Designing a minibinder against a Bacillales LysM domain-containing protein

The starting binder covers a surface in the C-terminal half of its target, a LysM domain-containing protein from Bacillales, where strands, loops and a helix form a largely nonpolar patch edged by charged side chains. The binder has 93 residues and meets this patch mainly through its second helix. All structures and effects on binding described here come from computation, not from experiment.

Target sequence: MKKFILTVSAVLFLSFGFSANAFAATYTVKSGDTLWKIAQKHKVTVNQIKSWNKLKTDVIKANQKLTISPSTSKKSAPAKSAAPQGAYKTYTVTATAYTASCKGCSGITSTGINLKKNPGAKVISVDPRVIPLGSKVYVPGYGTAIAADKGSAIKRGKIDVFFSSKSTALKWGVKKVTIKVYKK

Starting binder sequence: DDQAAMDKLIEMANLAMKDLRELERKLKSGEGDAKDNIEDARYGIEMMRGYFRLYERFLPDDKKVMKQLKKLTKKFNKVAKKAEKAIEKVLAQ

Predicted complex (target, then binder):
Amino acid sequence: MKKFILTVSAVLFLSFGFSANAFAATYTVKSGDTLWKIAQKHKVTVNQIKSWNKLKTDVIKANQKLTISPSTSKKSAPAKSAAPQGAYKTYTVTATAYTASCKGCSGITSTGINLKKNPGAKVISVDPRVIPLGSKVYVPGYGTAIAADKGSAIKRGKIDVFFSSKSTALKWGVKKVTIKVYKK
Amino acid sequence: DDQAAMDKLIEMANLAMKDLRELERKLKSGEGDAKDNIEDARYGIEMMRGYFRLYERFLPDDKKVMKQLKKLTKKFNKVAKKAEKAIEKVLAQ
Repeated sequence: MKKFILTVSAVLFLSFGFSANAFAATYTVKSGDTLWKIAQKHKVTVNQIKSWNKLKTDVIKANQKLTISPSTSKKSAPAKSAAPQGAYKTYTVTATAYTASCKGCSGITSTGINLKKNPGAKVISVDPRVIPLGSKVYVPGYGTAIAADKGSAIKRGKIDVFFSSKSTALKWGVKKVTIKVYKK
Repeated sequence: DDQAAMDKLIEMANLAMKDLRELERKLKSGEGDAKDNIEDARYGIEMMRGYFRLYERFLPDDKKVMKQLKKLTKKFNKVAKKAEKAIEKVLAQ
């Protein structure tokens, strides 16, 4: 009565009693590894690995132990701010960060928001040919923002998220994220 | 401080260049899955170029640090161009 499709080859580590995997995996860094290579191999992002391990940079060393959480969508922290309701389109973009005080920055968005006076503003810089200015945009790990700025270096496939401080912007780093762009 | 952040960027870029040289080698030899190797190379190039722009934006006021960043960016772009050429050759087959 045993199923022949039980496939003894497929159940190497699950031979006994492993239910839904709640435990984070530990990966030992090999010589020549980088966070982005490890992230791709484990189907996670560099920033997820950095968050799980409290890393401030992308630098890692051989024999360093990294916590890799399961690749399931159980994101415990960034999704606490709920995405807006309504119709939307999704885009996968590379998100960088900026502040009101960066080199060459006036501190005023192209739509007239004074970022120095509004340090809590949720604003992104976009390519207006792809994401119309004024659009409501949900950015995973950042929250709901307004596409209120543009920049000559921000082309299709890129956004720039506003933070009030350099240290927070550097901690954001560079991420590939899937954003939701809502209809006006 | 700016030099400490620059030193971390140098370490990250050196590791990325090592990976890109290995991916270029695999693409030229046909070792491994070409689709996976192309995706890995493109991802690493995109992310590192993003980090160079991010650091250029936030580390600007020290001539020594900015010279190091310009040098590092040039060095990385040479390695990235070789990997990109290997990708183009594989995709043209």

Mutations are always in the binder, and residues belong to the binder unless labelled as the target's. Each variant is compared with the parent sequence, meaning the best design so far.

1. Q: What does G44I do in helix 2?

A: It is expected to leave affinity about the same, so the parent sequence stays. Isoleucine adds a branched, nonpolar side chain, but in this pose neither it nor the glycine makes steady contact with the target.

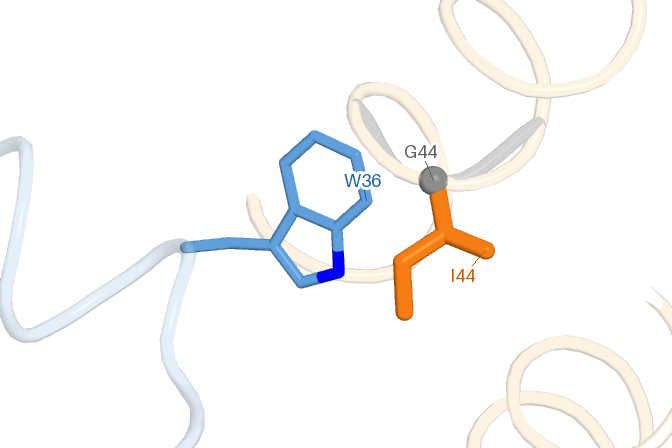
G44I and target W36, with the old binder laid onto the new pose; in close-ups the old side chain is gray, the new one orange and target residues blue. Each close-up shows one of several predicted models, with close polar atoms joined by dashes; the text follows the consensus of the predictions, so the two can differ.

2. Q: How does E39L, also in helix 2, fare?

A: Predicted affinity hardly moves, and the mutation is not kept. E39 has no steady partner on the target. The pose shifts and L39 grazes target F4, probably burying too little nonpolar surface to matter.

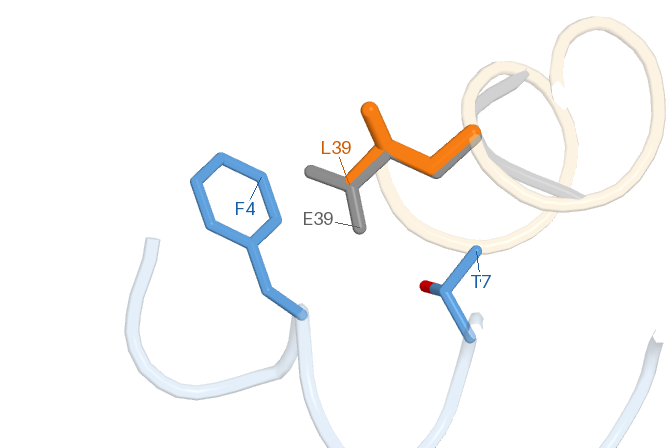
E39L with target F4 and T7, the old binder laid onto the new pose.

3. Q: What follows from reversing a charge in helix 1 with K18E?

A: Little change in affinity is expected, and the parent sequence stands. K18 makes no lasting contact with the target. The variant cannot be placed reliably, so contacts cannot tell us what the glutamate does.

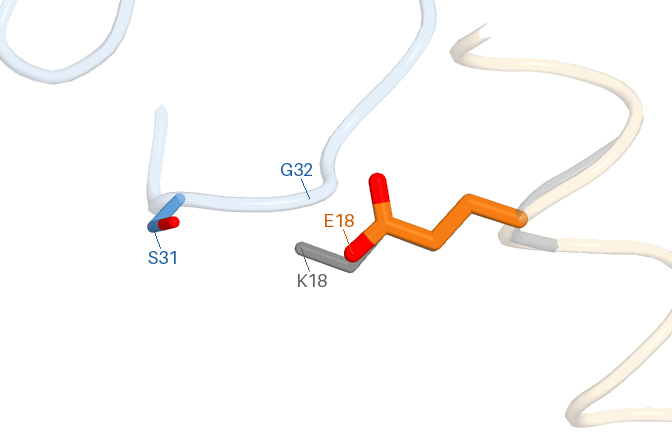
K18E with target S31 and G32, the variant laid onto the earlier design's pose.

4. Q: What happens when M12H in helix 1 joins G44F and E46Y in helix 2?

A: The combination is expected to reduce affinity and is dropped. M12 and G44 have no steady target contacts, whereas E46 hydrogen-bonds to target T94 and forms a salt bridge with target K176. Tyrosine cannot supply that negative charge. This is a plausible cost, but the variant's pose is uncertain and the mutations are not tested separately.

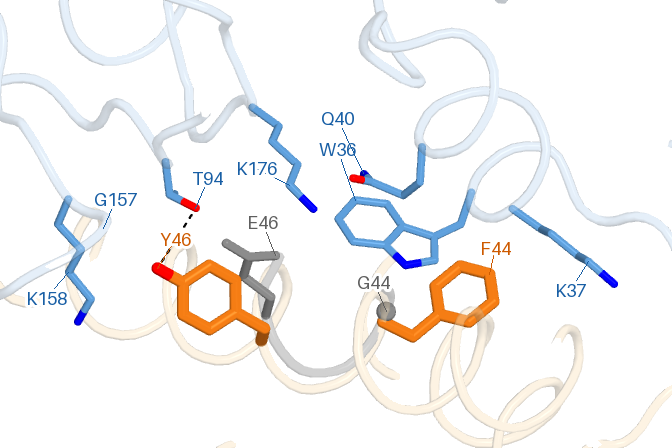
E46Y and G44F with target W36, K37, Q40, T94 and K176 among the residues drawn.

5. Q: What is the effect of E39S, L54F and L59N together?

A: Reduced affinity is predicted, so the parent sequence remains. In that sequence E39 has no steady partner, loop residue L59 brushes target K166, and L54 in helix 2 nestles against target A97, L170 and G173. Phenylalanine may be too bulky for that spot, although without a dependable pose no single mutation can be blamed.

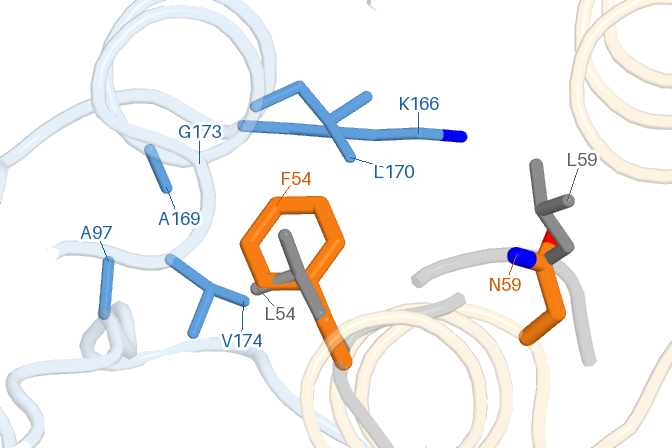
L54F and L59N with target A97, K166, A169, L170, G173 and V174, the variant laid onto the earlier design's pose.

6. Q: How does helix 2 respond to G44P?

A: Affinity is expected to stay roughly level, and the mutation is not adopted. Like glycine, proline makes no steady target contact here. The pose shifts, D2 loses its salt bridge with target K166, and R57 loses contact with target Y98. Proline also tends to distort helices, so the even outcome is not explained by these changes.

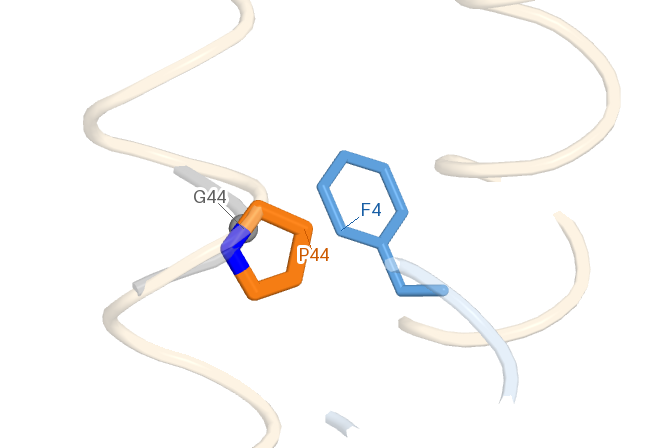
G44P with target F4, the old binder laid onto the new pose.

7. Q: What does R53W do in helix 2?

A: It is expected to enhance affinity, and this variant becomes the parent sequence. R53 holds a positive charge close to the likewise positive target K158, while W53 rests against target T96 and A153. The pose also shifts, and loop residue D61 gains a salt bridge with target K103. Relief of repulsion, new packing and the added ion pair may each contribute.

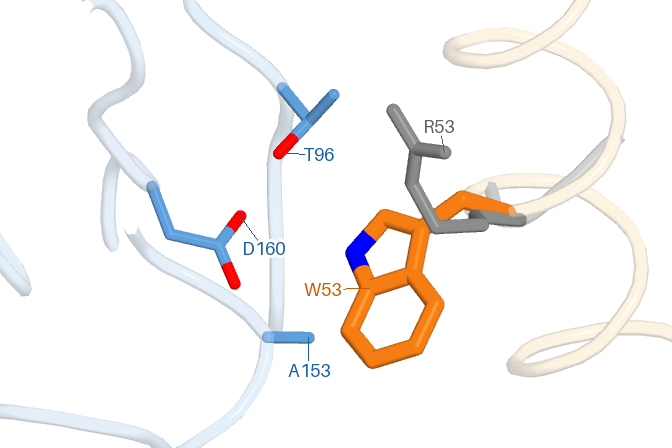
R53W with target T96, A153 and D160, the old binder laid onto the new pose.

8. Q: What comes of combining D40N, G44I and W53K in helix 2?

A: Enhanced affinity is predicted, and all three mutations are carried forward. As the pose shifts, position 40 trades a salt bridge with target K2 for a hydrogen bond to the backbone of target I60. I44 lightly touches target V59, where glycine had no steady contact, and E39 gains a salt bridge with target K37. K53 gives up the tryptophan's packing against target T96 and A153 and returns a positive charge near target K158. The new contacts may outweigh that loss, but the credit cannot be divided; G44I alone made little difference in an earlier background.

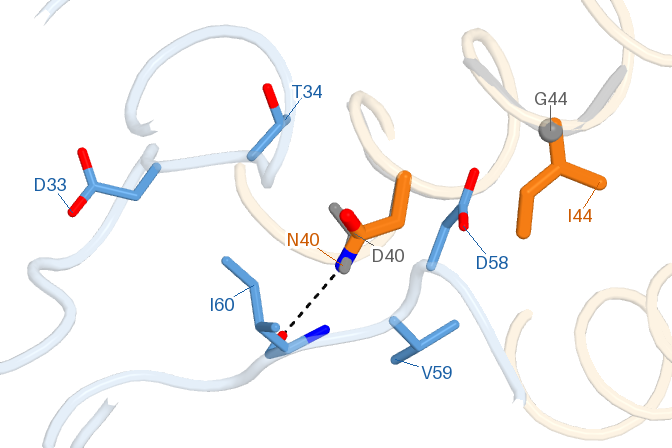
D40N and G44I with target D33, T34, D58, V59 and I60, the old binder laid onto the new pose.

9. Q: How does a variant with D33S, E56K and F58Y compare?

A: It is expected to reduce affinity greatly and is discarded. Loop position 33 loses a hydrogen bond to target S31, and position 56 in helix 2 loses a glancing contact with target K103. F58 sits among target Y98, T99, C102, K166, A169 and L170. Y58 adds a hydrogen bond to the backbone of target T99 but no longer reaches target C102, A169 or L170. In the shifted pose, R57 also loses its backbone hydrogen bond with target K103. The added hydroxyl may unseat the ring from its pocket, though the other mutations could share the cost.

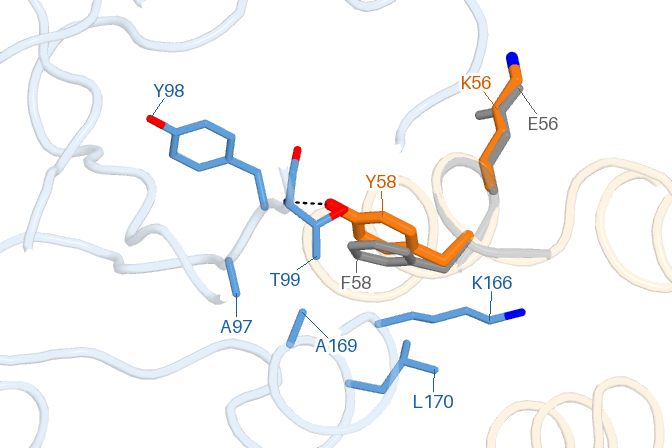
F58Y and E56K with target A97, Y98, T99, K166, A169 and L170, the old binder laid onto the new pose.

10. Q: What does S29K do in helix 1?

A: No appreciable change in affinity is predicted, so serine stays. Neither side chain engages the target. Elsewhere, the salt bridge from D61 to target K103 disappears, which suggests that this pair is not decisive.

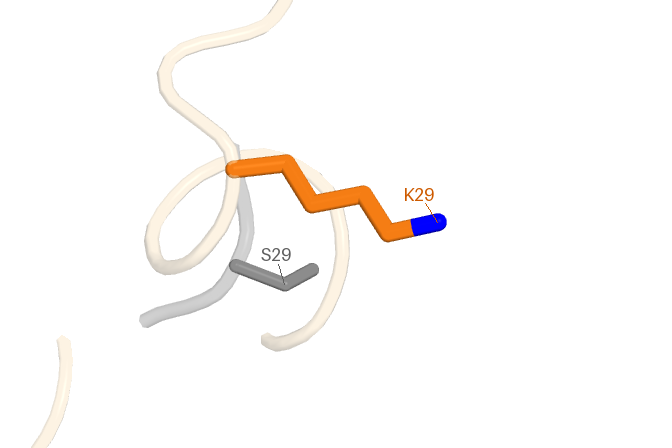
S29K, with no target residue close enough to be drawn.

11. Q: What happens with Y51L and R57Y in helix 2, plus P60D in the following loop?

A: A large reduction in affinity is expected, and none of the mutations is kept. In the parent sequence, Y51 lies over target G173 and V174, and P60 just reaches target K103. R57 forms a salt bridge with target D160, hydrogen-bonds to the backbone of target A97 and K103, and leans on target Y98 and C102. Tyrosine cannot reproduce arginine's charge, and leucine lacks tyrosine's flat ring. Either loss could matter, but the variant has no trustworthy pose to check this against.

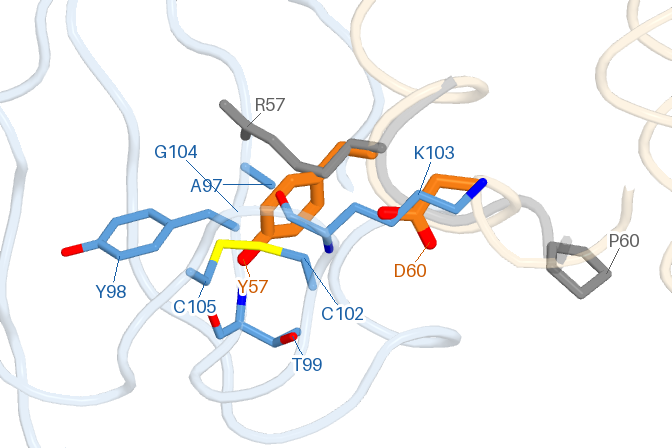
R57Y and P60D with target A97, Y98, T99 and C102 through C105, the variant laid onto the earlier design's pose.

12. Q: What is the effect of Y43V in helix 2?

A: This mutation is expected to reduce affinity, so tyrosine is retained. Y43 contacts target W36, D58 and K176, while V43 makes no steady contact. Valine is probably too short to span the gap, and a new contact between M47 and target K175 does not appear to compensate.

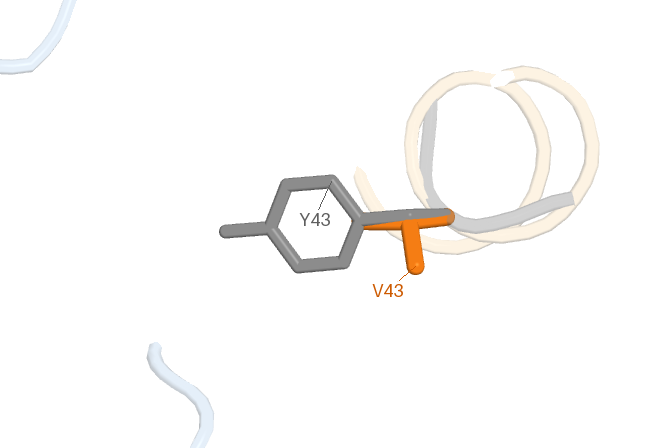
Y43V, the old binder laid onto the new pose, with no target residue close enough to be drawn.

13. Q: How do L23M in helix 1 and E46R and M47K in helix 2 act together?

A: Predicted affinity falls sharply, and the parent sequence is unchanged. Position 23 has no steady target contact before or after. R46 loses the glutamate's bonds to target T94 and K176. M47 lies against target T94 and V174, whereas K47 pairs with target D58 but also approaches the positive target K50. Adding positive charge beside this lysine-rich surface, at the expense of packing, is a likely cause.

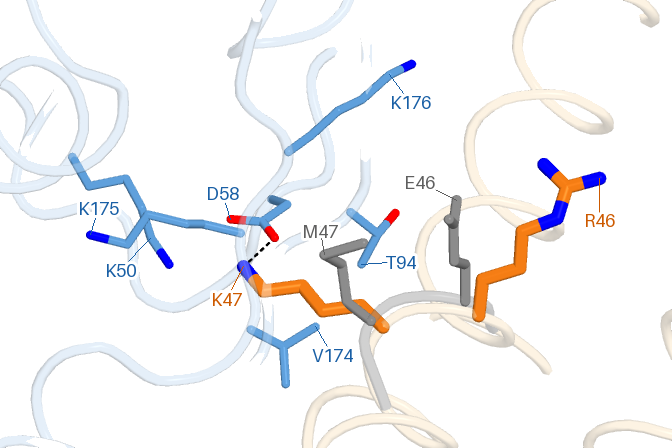
M47K and E46R with target K50, D58, T94, V174, K175 and K176.

14. Q: What does E46G do on its own?

A: It is expected to reduce affinity and is not carried forward. Glycine loses both the hydrogen bond to target T94 and the salt bridge with target K176. This variant isolates position 46 and supports the inference that losing the glutamate also cost the variants containing E46Y and E46R. Glycine may additionally loosen helix 2.

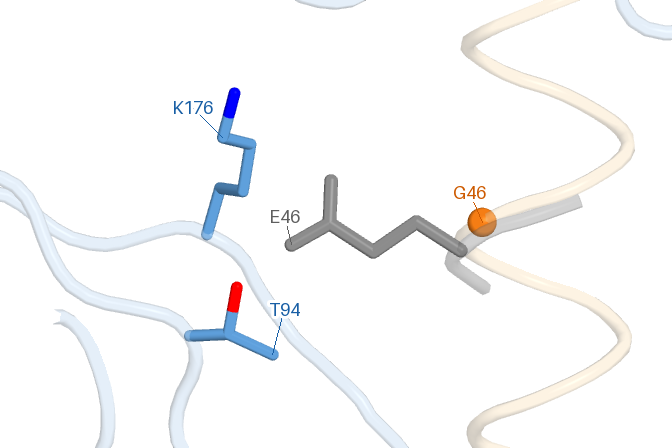
E46G with target T94 and K176.

15. Q: What does A16G do in helix 1?

A: Affinity is expected to be enhanced, making this the new parent sequence. A16 has no steady target contact, and G16 only skims target W36. The pose shifts, however: M12 now lies against target W36 and makes a backbone hydrogen bond to it, and E11 pairs with target K50, while E39 loses its salt bridge with target K37. Removing a methyl group may give helix 1 room to settle beside the target's tryptophan.

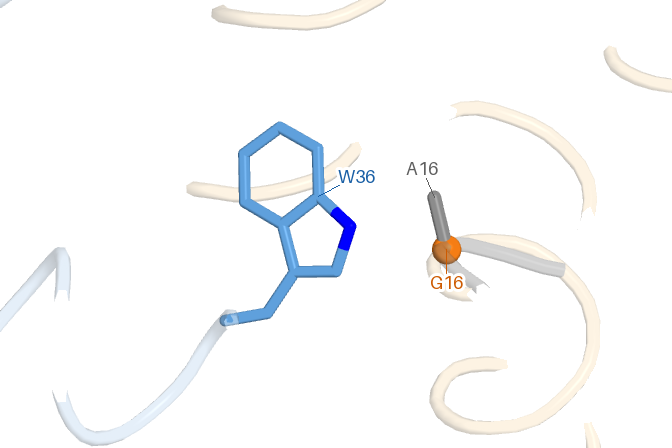
A16G with target W36, the old binder laid onto the new pose.

16. Q: How does M12L in helix 1 fare?

A: It is expected to enhance affinity and is kept. L12 lacks the methionine's backbone hydrogen bond to target W36, but still rests on that residue and also reaches target V46. D19 gains contact with target W36, while L54 loses contact with target V174. Branched, less flexible leucine may fit this nonpolar patch more snugly.

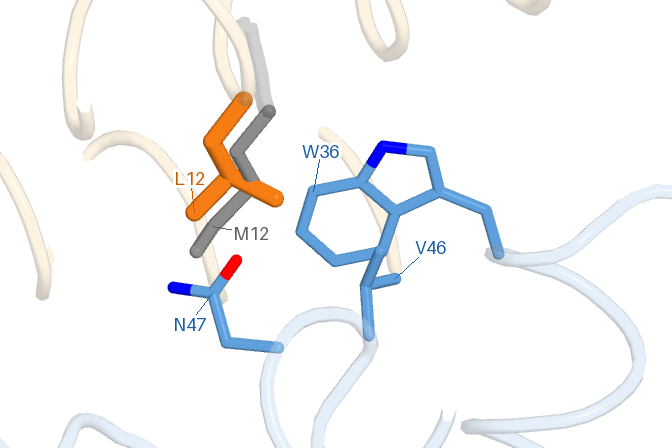
M12L with target W36, V46 and N47.

This last variant is the best overall. It differs from the start by M12L, A16G, D40N, G44I and R53K, which together are expected to enhance affinity greatly, and its interface is modelled with confidence.

Final binder sequence: DDQAAMDKLIELANLGMKDLRELERKLKSGEGDAKDNIENARYIIEMMRGYFKLYERFLPDDKKVMKQLKKLTKKFNKVAKKAEKAIEKVLAQ

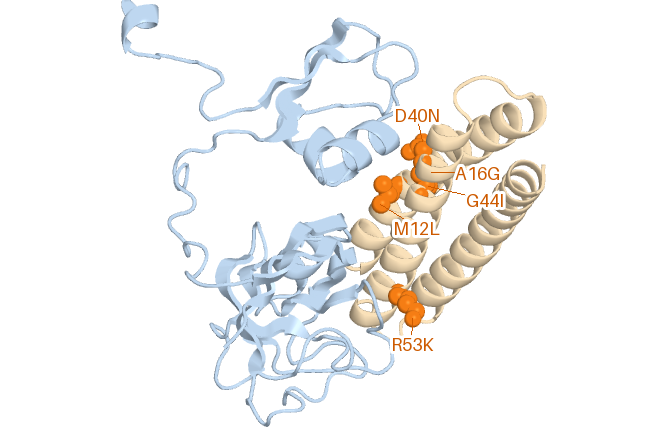
The whole final complex, with the target pale blue, the binder pale orange and side chains that differ from the start as orange spheres.

The predictions favor a binder whose second helix is anchored on the target's C-terminal patch. Single mutations support a glutamate at position 46 for target T94 and K176, and a large aromatic at 43 reaching between target W36 and K176. Contacts and combined mutations point, less directly, to arginine at 57 for target D160, phenylalanine at 58 between target Y98 and L170, and the nonpolar surfaces of M47, Y51 and L54 around target G173 and V174.

They also favor enclosing target W36, with leucine at 12 and glycine at 16 alongside L15, D19, I44 and M48, while N40 meets nearby target K37 and Q40. Position 53 appears more tolerant, since both tryptophan and lysine occur in variants with predicted gains. The predictions argue against shortening the side chains at 43 or 46 and, more tentatively, against positive charge at 46 or 47, extra bulk at 54, and tyrosine at 57 or 58.